The target, a putative 4-hydroxy-4-methyl-2-oxoglutarate aldolase from Mycobacterium bovis: MAISFRPTADLVDDIGPDVRSCDLQFRQFGGRSQFAGPISTVRCFQDNALLKSVLSQPSAGGVLVIDGAGSLHTALVGDVIAELARSTGWTGLIVHGAVRDAAALRGIDIGIKALGTNPRKSTKTGAGERDVEITLGGVTFVPGDIAYSDDDGIIVV

The starting minibinder, 69 residues long: PPRLSPEVQALLDEYIRRFQAAPNGRRRRAIVREAMERLRRDFGPELTDEDEEYFALTLINSAGENYDD

Folding the sequences together gives this model.
Amino acid sequence: MAISFRPTADLVDDIGPDVRSCDLQFRQFGGRSQFAGPISTVRCFQDNALLKSVLSQPSAGGVLVIDGAGSLHTALVGDVIAELARSTGWTGLIVHGAVRDAAALRGIDIGIKALGTNPRKSTKTGAGERDVEITLGGVTFVPGDIAYSDDDGIIVV
Amino acid sequence: PPRLSPEVQALLDEYIRRFQAAPNGRRRRAIVREAMERLRRDFGPELTDEDEEYFALTLINSAGENYDD
């Protein structure tokens, strides 16, 4: 079932003080500034082979949360991976780390939040974990929960 | 690895050649987009998730690490 976007401020107003709102500040890089969908997760460190494999699997509007440990030393996502994700049906990527190809990313119809940029590439061993709970900015991103993202932030339901 | 049908393998081989020959990033992205659209359009009902994953990964890894991010 496809998830319809709702503004994050409206979700906070409806849910109230127990709302799960992420405190980390992200920059938006993709062609979509608003997105929502069921969460999938990857944890990795300066290695993007696992997340590439996950994004190559078809998705019905999923959001991949990528915990790169906040490293800005190498990029986890570039323009080819972003186009792959769009092409396989993902609606958004939330990257606790860096991206590259920022100019090209703006032209790809997918949501992309990341901490920043680095033109260096990550390694490709496949090290990491998928389908784990990831805690970022005081919120735990649980596979199967729903993320909502816009310019004001990220809400998990 | 999954065994792709001969027709799907032929499609993959065509797009690998184009991806490897692409002169720039804009063309590489267009090749990926077109390949995935044709895969679903022409073979979607018979396509497993594993076949689609294999097709996509094989394509984007076909030009070495310089072009697979």
């Amino acid at each position: 079932m496809a998830i319809s976007f709702r503004p994050t401020a409206d979700l906070v107003d409806d849910i109230g003080p127990d709302v799960r709102s992420c405190d980390l500040q992200f920059r938006q890089f993709g062609g979509r500034s608003q997105f929502a969908g069921p969460i999938s997760t990857v944890r990795c460190f300066q290695d993007n082979a696992l997340l590439k494999s996950v994004l190559s699997q078809p998705s019905a509007g999923g959001v991949l949360v990528i915990d790169g440990a906040g490293s800005l030393h190498t990029a986890l996502v570039g323009d080819v991976i972003a186009e792959l994700a769009r092409s396989t049906g993902w609606t958004g990527l939330i990257v606790h780390g860096a991206v590259r190809d920022a100019a090209a990313l703006r032209g790809i119809d997918i949501g992309i939040k990341a901490l920043g940029t680095n033109p260096r590439k990550s390694t490709k061993t496949g090290a990491g974990e998928r389908d784990v709970e990831i805690t970022l900015g005081g919120v735990t991103f649980v596979p199967g929960d729903i993320a909502y993202s816009d310019d004001d932030g990220i809400i998990v339901v | 690895p999954p065994r792709l049908s001969p027709e799907v393998q032929a499609l993959l081989d065509e797009y690998i050649r184009r991806f490897q020959a692409a002169p720039n990033g804009r063309r590489r992205r267009a090749i990926v987009r077109e390949a995935m659209e044709r895969l679903r359009r022409d073979f979607g009902p018979e396509l497993t998730d594993e076949d689609e994953e294999y097709f996509a990964l094989t394509l984007i890894n076909s030009a070495g690490e310089n072009y697979d991010d």

Binder helix 2 lies along the target helix carrying D79, E83 and S87. Helix 3 meets target K52, S53, S56 and the Q57–P58 loop, with binder I60 reaching target V80 and L84. The binder's tail ends beside target K121 and K124, its backbone hydrogen-bonded to that of target G78, V80 and I81. All structures and outcomes here are computed, not measured. Each design is compared with the parent sequence, the best so far.

## Design 1: L11→Q, F55→Y

Neither L11 in binder helix 1 nor F55 in helix 3 touches the target steadily. Mutating both gives a predicted loss. The new side chains make no steady contact either, so added polarity may be disturbing the binder's own packing.

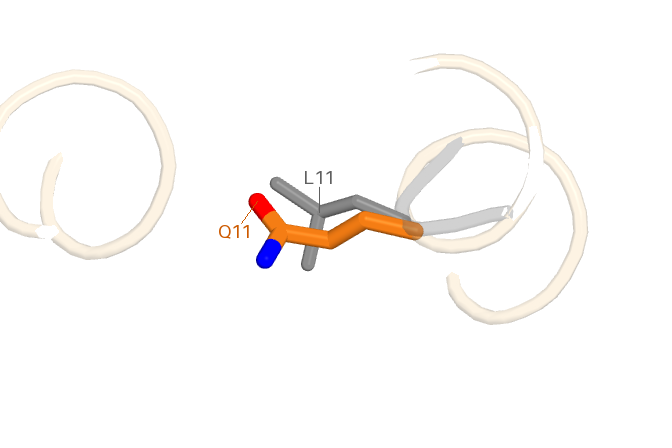
L11→Q, with the old side chain gray and the new one orange; target residues, blue in other close-ups, are too distant to appear. Here and below, any dashes link polar atoms that lie close in one sampled model; some don't hold up in repeat predictions, and the text doesn't count them.

## Design 2: E52→Y, E53→N, D68→Y

Binder E52 rests on target P58, E53 hydrogen-bonds to target S53 and Q57, and D68 forms a salt bridge with target K52. Predicted affinity hardly moves. Y52 still meets the proline, N53 bonds to target S56, and Y68 only grazes the surface. New contacts from binder Y67 may offset the lost bridge.

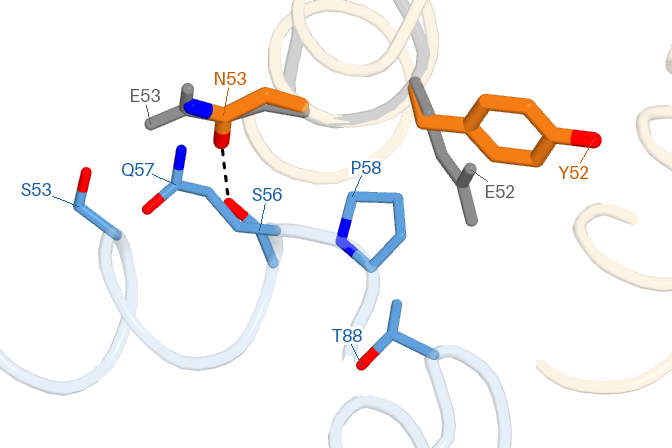
E53→N and E52→Y beside target S53, S56, Q57 and P58.

## Design 3: E53→Q, D69→V

Binder E53 bonds to target S53 and Q57, while D69 makes the tail's backbone pairing, bonds to target N48 and bridges to target K124. The modelled interaction gets weaker. Q53 keeps similar neighbours, but V69 gives up those bonds and lies against target A75, V77 and R100. Losing that polar network is the likelier cause.

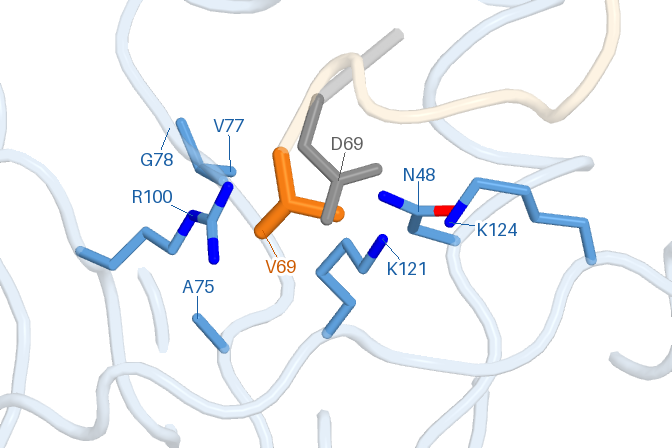
D69→V among target N48, A75, V77, R100 and K124.

## Design 4: E52→I, Y67→Q

Binder E52 sits against target P58, and Y67 only brushes target V80 and K121. The result is a large predicted gain, and this becomes the parent sequence. I52 offers the proline ring a nonpolar partner, while Q67 hydrogen-bonds to target K52, bonds through its backbone to target K121 and leans on target K124. Either change could plausibly help, and their shares cannot be separated.

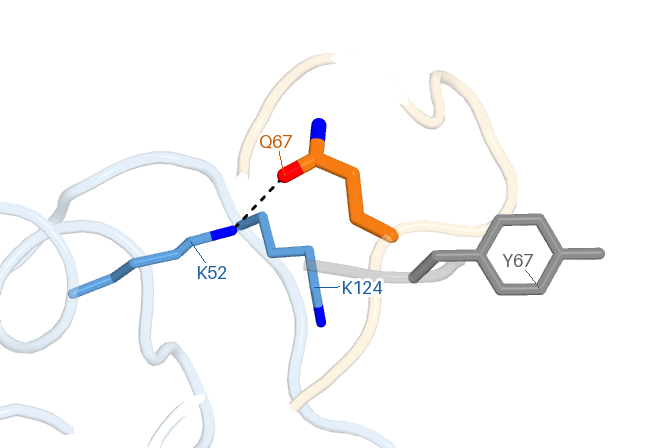
Y67→Q near target K52 and K124, with the old binder laid onto the new pose.

## Design 5: E53→G, D69→N

In this parent, E53 contacts target S56 and Q57, and D69 pairs with target K124. Expected affinity is essentially unchanged. G53 makes little contact, but N69 preserves the backbone pairing and hydrogen-bonds to target N48, A75 and K124. A neutral amide can apparently stand in for the carboxylate.

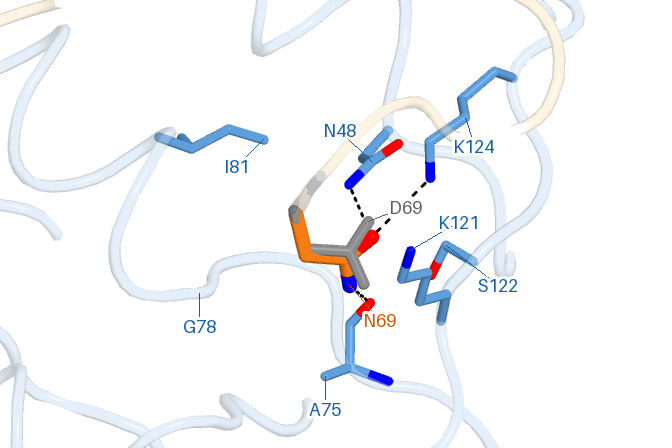
D69→N with target N48, A75, G78, I81 and K124.

## Design 6: V32→L, E53→A, D69→N

Binder V32, in helix 2, touches target E83; E53 bonds to target Q57, and D69 to target N48 and K124. Together these mutations are expected to enhance affinity slightly, and all are carried forward. L32 now also reaches target L84, A53 rests on target Q57, and N69 keeps most of the terminal bonds. The added hydrophobic contact may explain the gain.

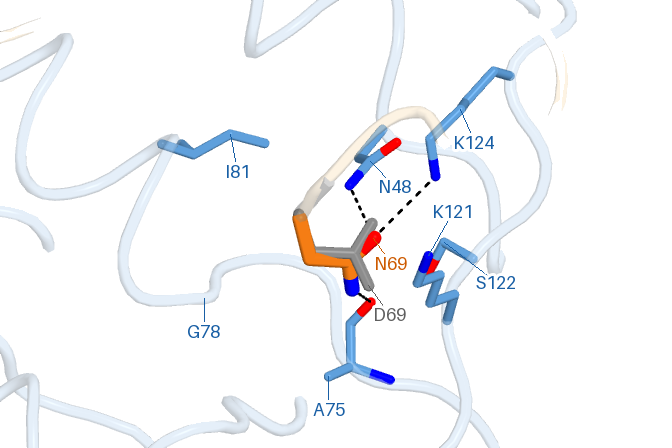
D69→N amid target N48, A75, I81, K121 and K124.

## Design 7: Q67→Y, N69→Y

In the tail, Q67 bonds to target K52 and K121, and N69 to target N48, A75 and K124. By the model, this design is slightly less likely to bind. Y67 merely skims target V80, whereas Y69 keeps extensive backbone pairing but no longer bonds to target N48. That pairing may cushion the loss of the amides.

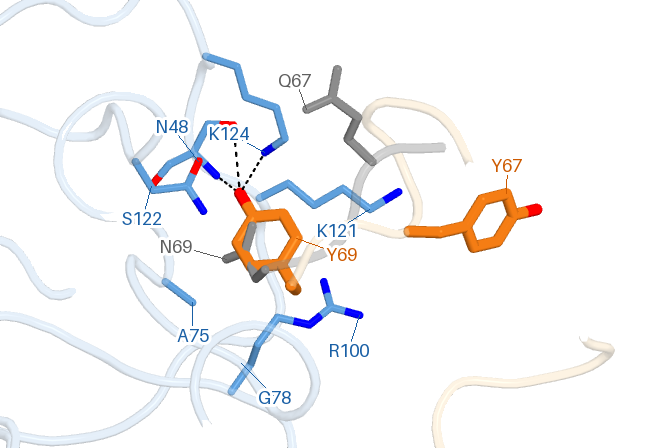
N69→Y and Q67→Y near target N48, R100, K121, S122 and K124.

## Design 8: G25→M, L32→I, D68→L

Binder G25 lies at the edge of target D79 and V80, L32 contacts target E83 and L84, and D68 rests on target V80. This combination is expected to reduce affinity. M25 adds little and L68 still meets the valine, but I32 misses target L84, and binder R33 loses its bridge to target E83. Helix 2 may be seated less well.

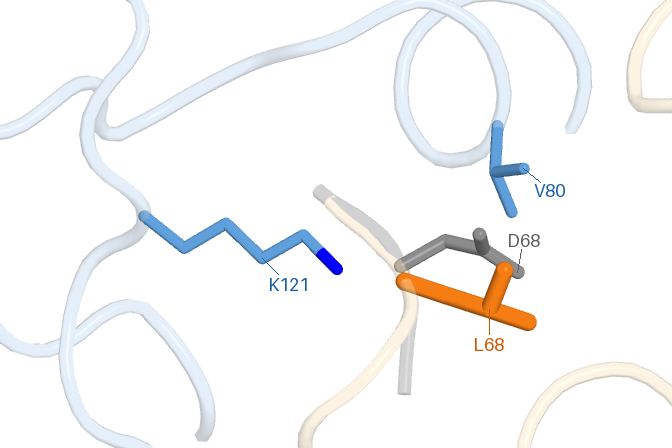
D68→L beside target V80 and K121.

## Design 9: R33→H, L57→N

Binder R33 bridges to target E83 but sits near the like-charged target R86, while L57 covers target K52, S53 and S56. The model sees no clear change. H33 hydrogen-bonds to target E83 and R86, N57 bonds to target S56, and binder E37 gains a bridge to target R86. These polar contacts seem to balance what is lost.

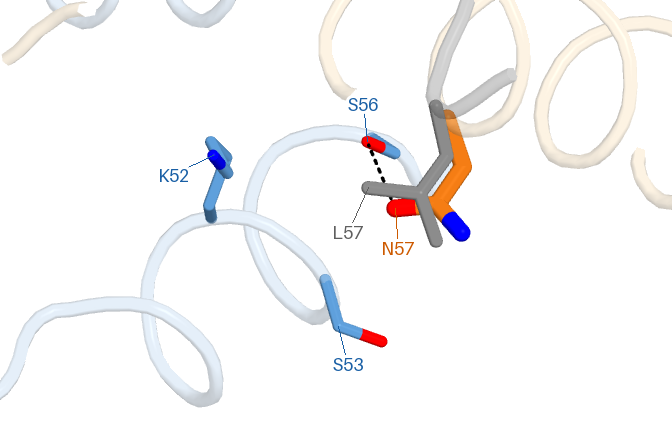
L57→N facing target K52, S53 and S56.

## Design 10: R26→K, I60→Y

Binder R26 scarcely reaches target D79, and I60 nestles among target K52, V80 and L84. The modelled interaction gets much weaker. K26 stays peripheral; Y60 adds contact with target I81, but binder Q67 loses its hold on target K52 and K124. Probably the bulky, polar-tipped ring suits this aliphatic patch poorly and displaces the tail.

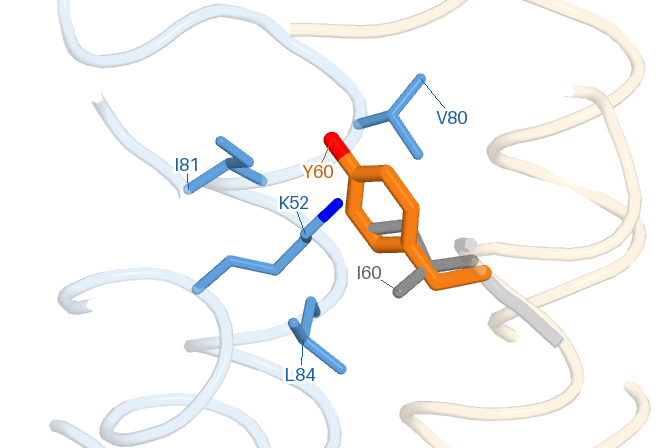
I60→Y among target K52, V80, I81 and L84.

## Design 11: Q9→E, I60→V

Binder Q9, in helix 1, has no steady target partner, while I60 contacts target K52, V80 and L84. Predicted binding stays about level. E9 remains off the interface, and V60 keeps the lysine and leucine contacts but loses target V80. A smaller aliphatic residue appears to be tolerated.

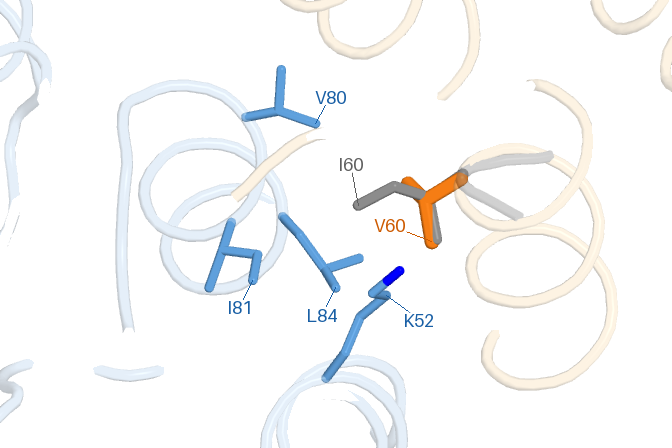
I60→V against target K52, V80, I81 and L84.

## Design 12: I60→V, Q67→Y

Binder I60 touches target K52, V80 and L84, and Q67 engages target K52, K121 and K124. Here there is a predicted loss. V60 again misses target V80, and Y67 retains only the bond to target K52. Since V60 is tolerated in design 11, suspicion falls on the tyrosine, alone or combined with the valine.

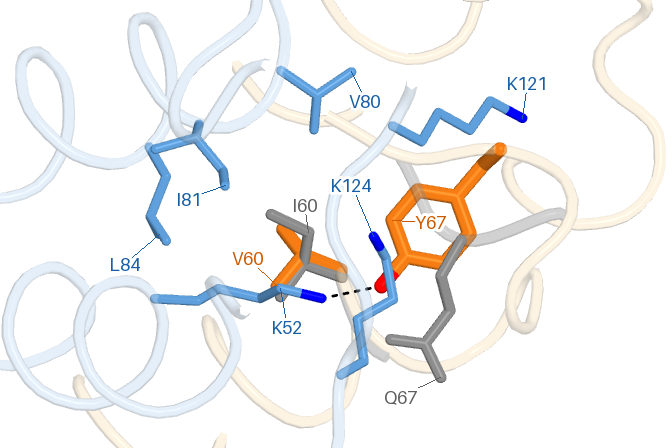
I60→V and Q67→Y with target K52, V80, L84, K121 and K124.

## Design 13: A53→H, D68→I

Binder A53 lies against target Q57, and D68 against target V80. Neither a gain nor a loss is predicted. H53 bonds to the backbone of target S53 and touches target S56, while I68 has no steady contact and binder Q67 loses its bond to target K52. Changes on the helix and tail may cancel.

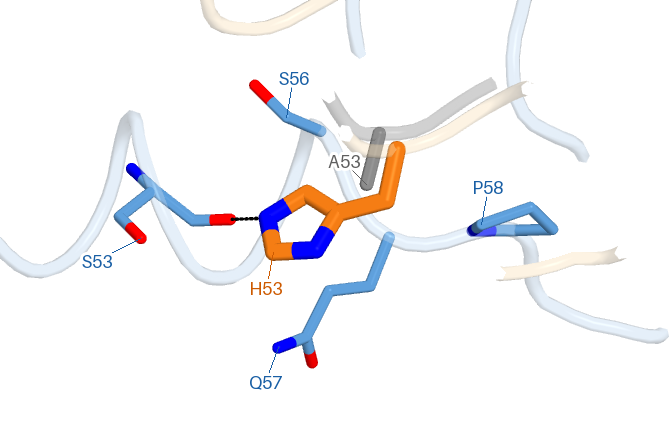
A53→H beside target S53, S56, Q57 and P58.

## Design 14: G25→S, N69→D

Binder G25 makes only glancing contact with target D79 and V80; N69 hydrogen-bonds to target N48, A75 and K124. The modelled interaction gets slightly stronger, making this the parent sequence. S25 hydrogen-bonds to target D79, and D69 restores the bridge to target K124 while bonding to the backbone of target S122. Both the hydroxyl and the charge may contribute.

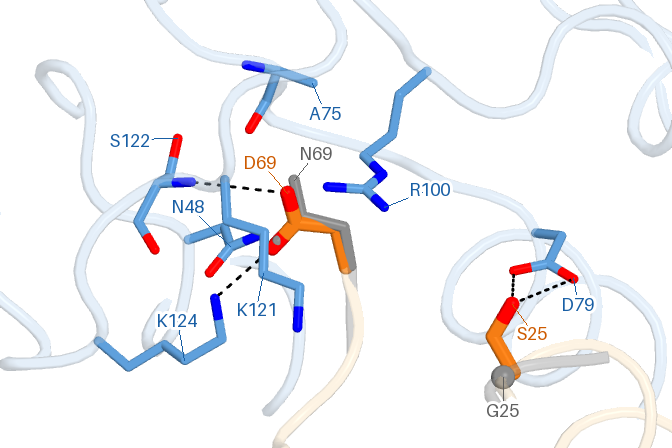
N69→D and G25→S with target N48, D79, S122 and K124.

## Design 15: L57→Q, Q67→Y

Binder L57 spans target K52, S53 and S56, and Q67 bonds to target K52 and K121. Computed affinity is about the same, so the parent stays. The new glutamine keeps both serine contacts, Y67 hardly engages, and binder D69 loses its bonds to target N48 and V80. Neighbouring tail residues pick up lysine contacts, though these do not fully explain the tie.

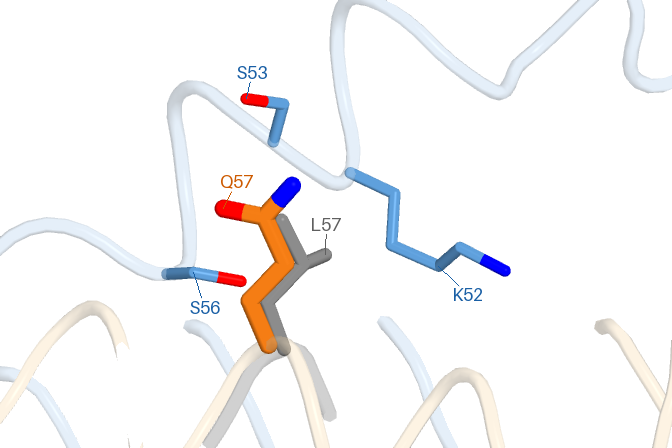
L57→Q next to target K52, S53 and S56.

## What the target wants

Design 14 is the best overall, a large predicted gain over the start, with G25→S, V32→L, E52→I, E53→A and Y67→Q: PPRLSPEVQALLDEYIRRFQAAPNSRRRRAILREAMERLRRDFGPELTDEDIAYFALTLINSAGENQDD

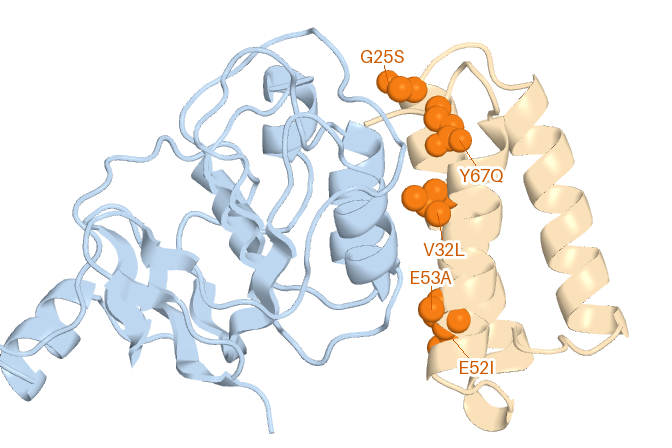
The final complex, target pale blue and binder pale orange, with side chains that differ from the start as orange spheres.

On the binder's helices, the predictions favor aliphatic side chains at nonpolar spots: I52 on target P58, L32 reaching target L84, and isoleucine or valine at 60. Polar contacts flank these, with binder S25 and R29 meeting target D79, and arginine or histidine at 33 meeting target E83.

In the tail, they favor hydrogen-bonding side chains: glutamine at 67 among target K52, K121 and K124, and aspartate or asparagine at 69, bonded to target N48 and K124 with its backbone paired to target V80 and I81. Binder positions 53, 57 and 68 appear more permissive.

The predictions argue against tyrosine at binder position 60, valine at 69 and, less consistently, tyrosine at 67, and they suggest caution with L11 and F55. Because every design changes several residues, each of these preferences remains an inference.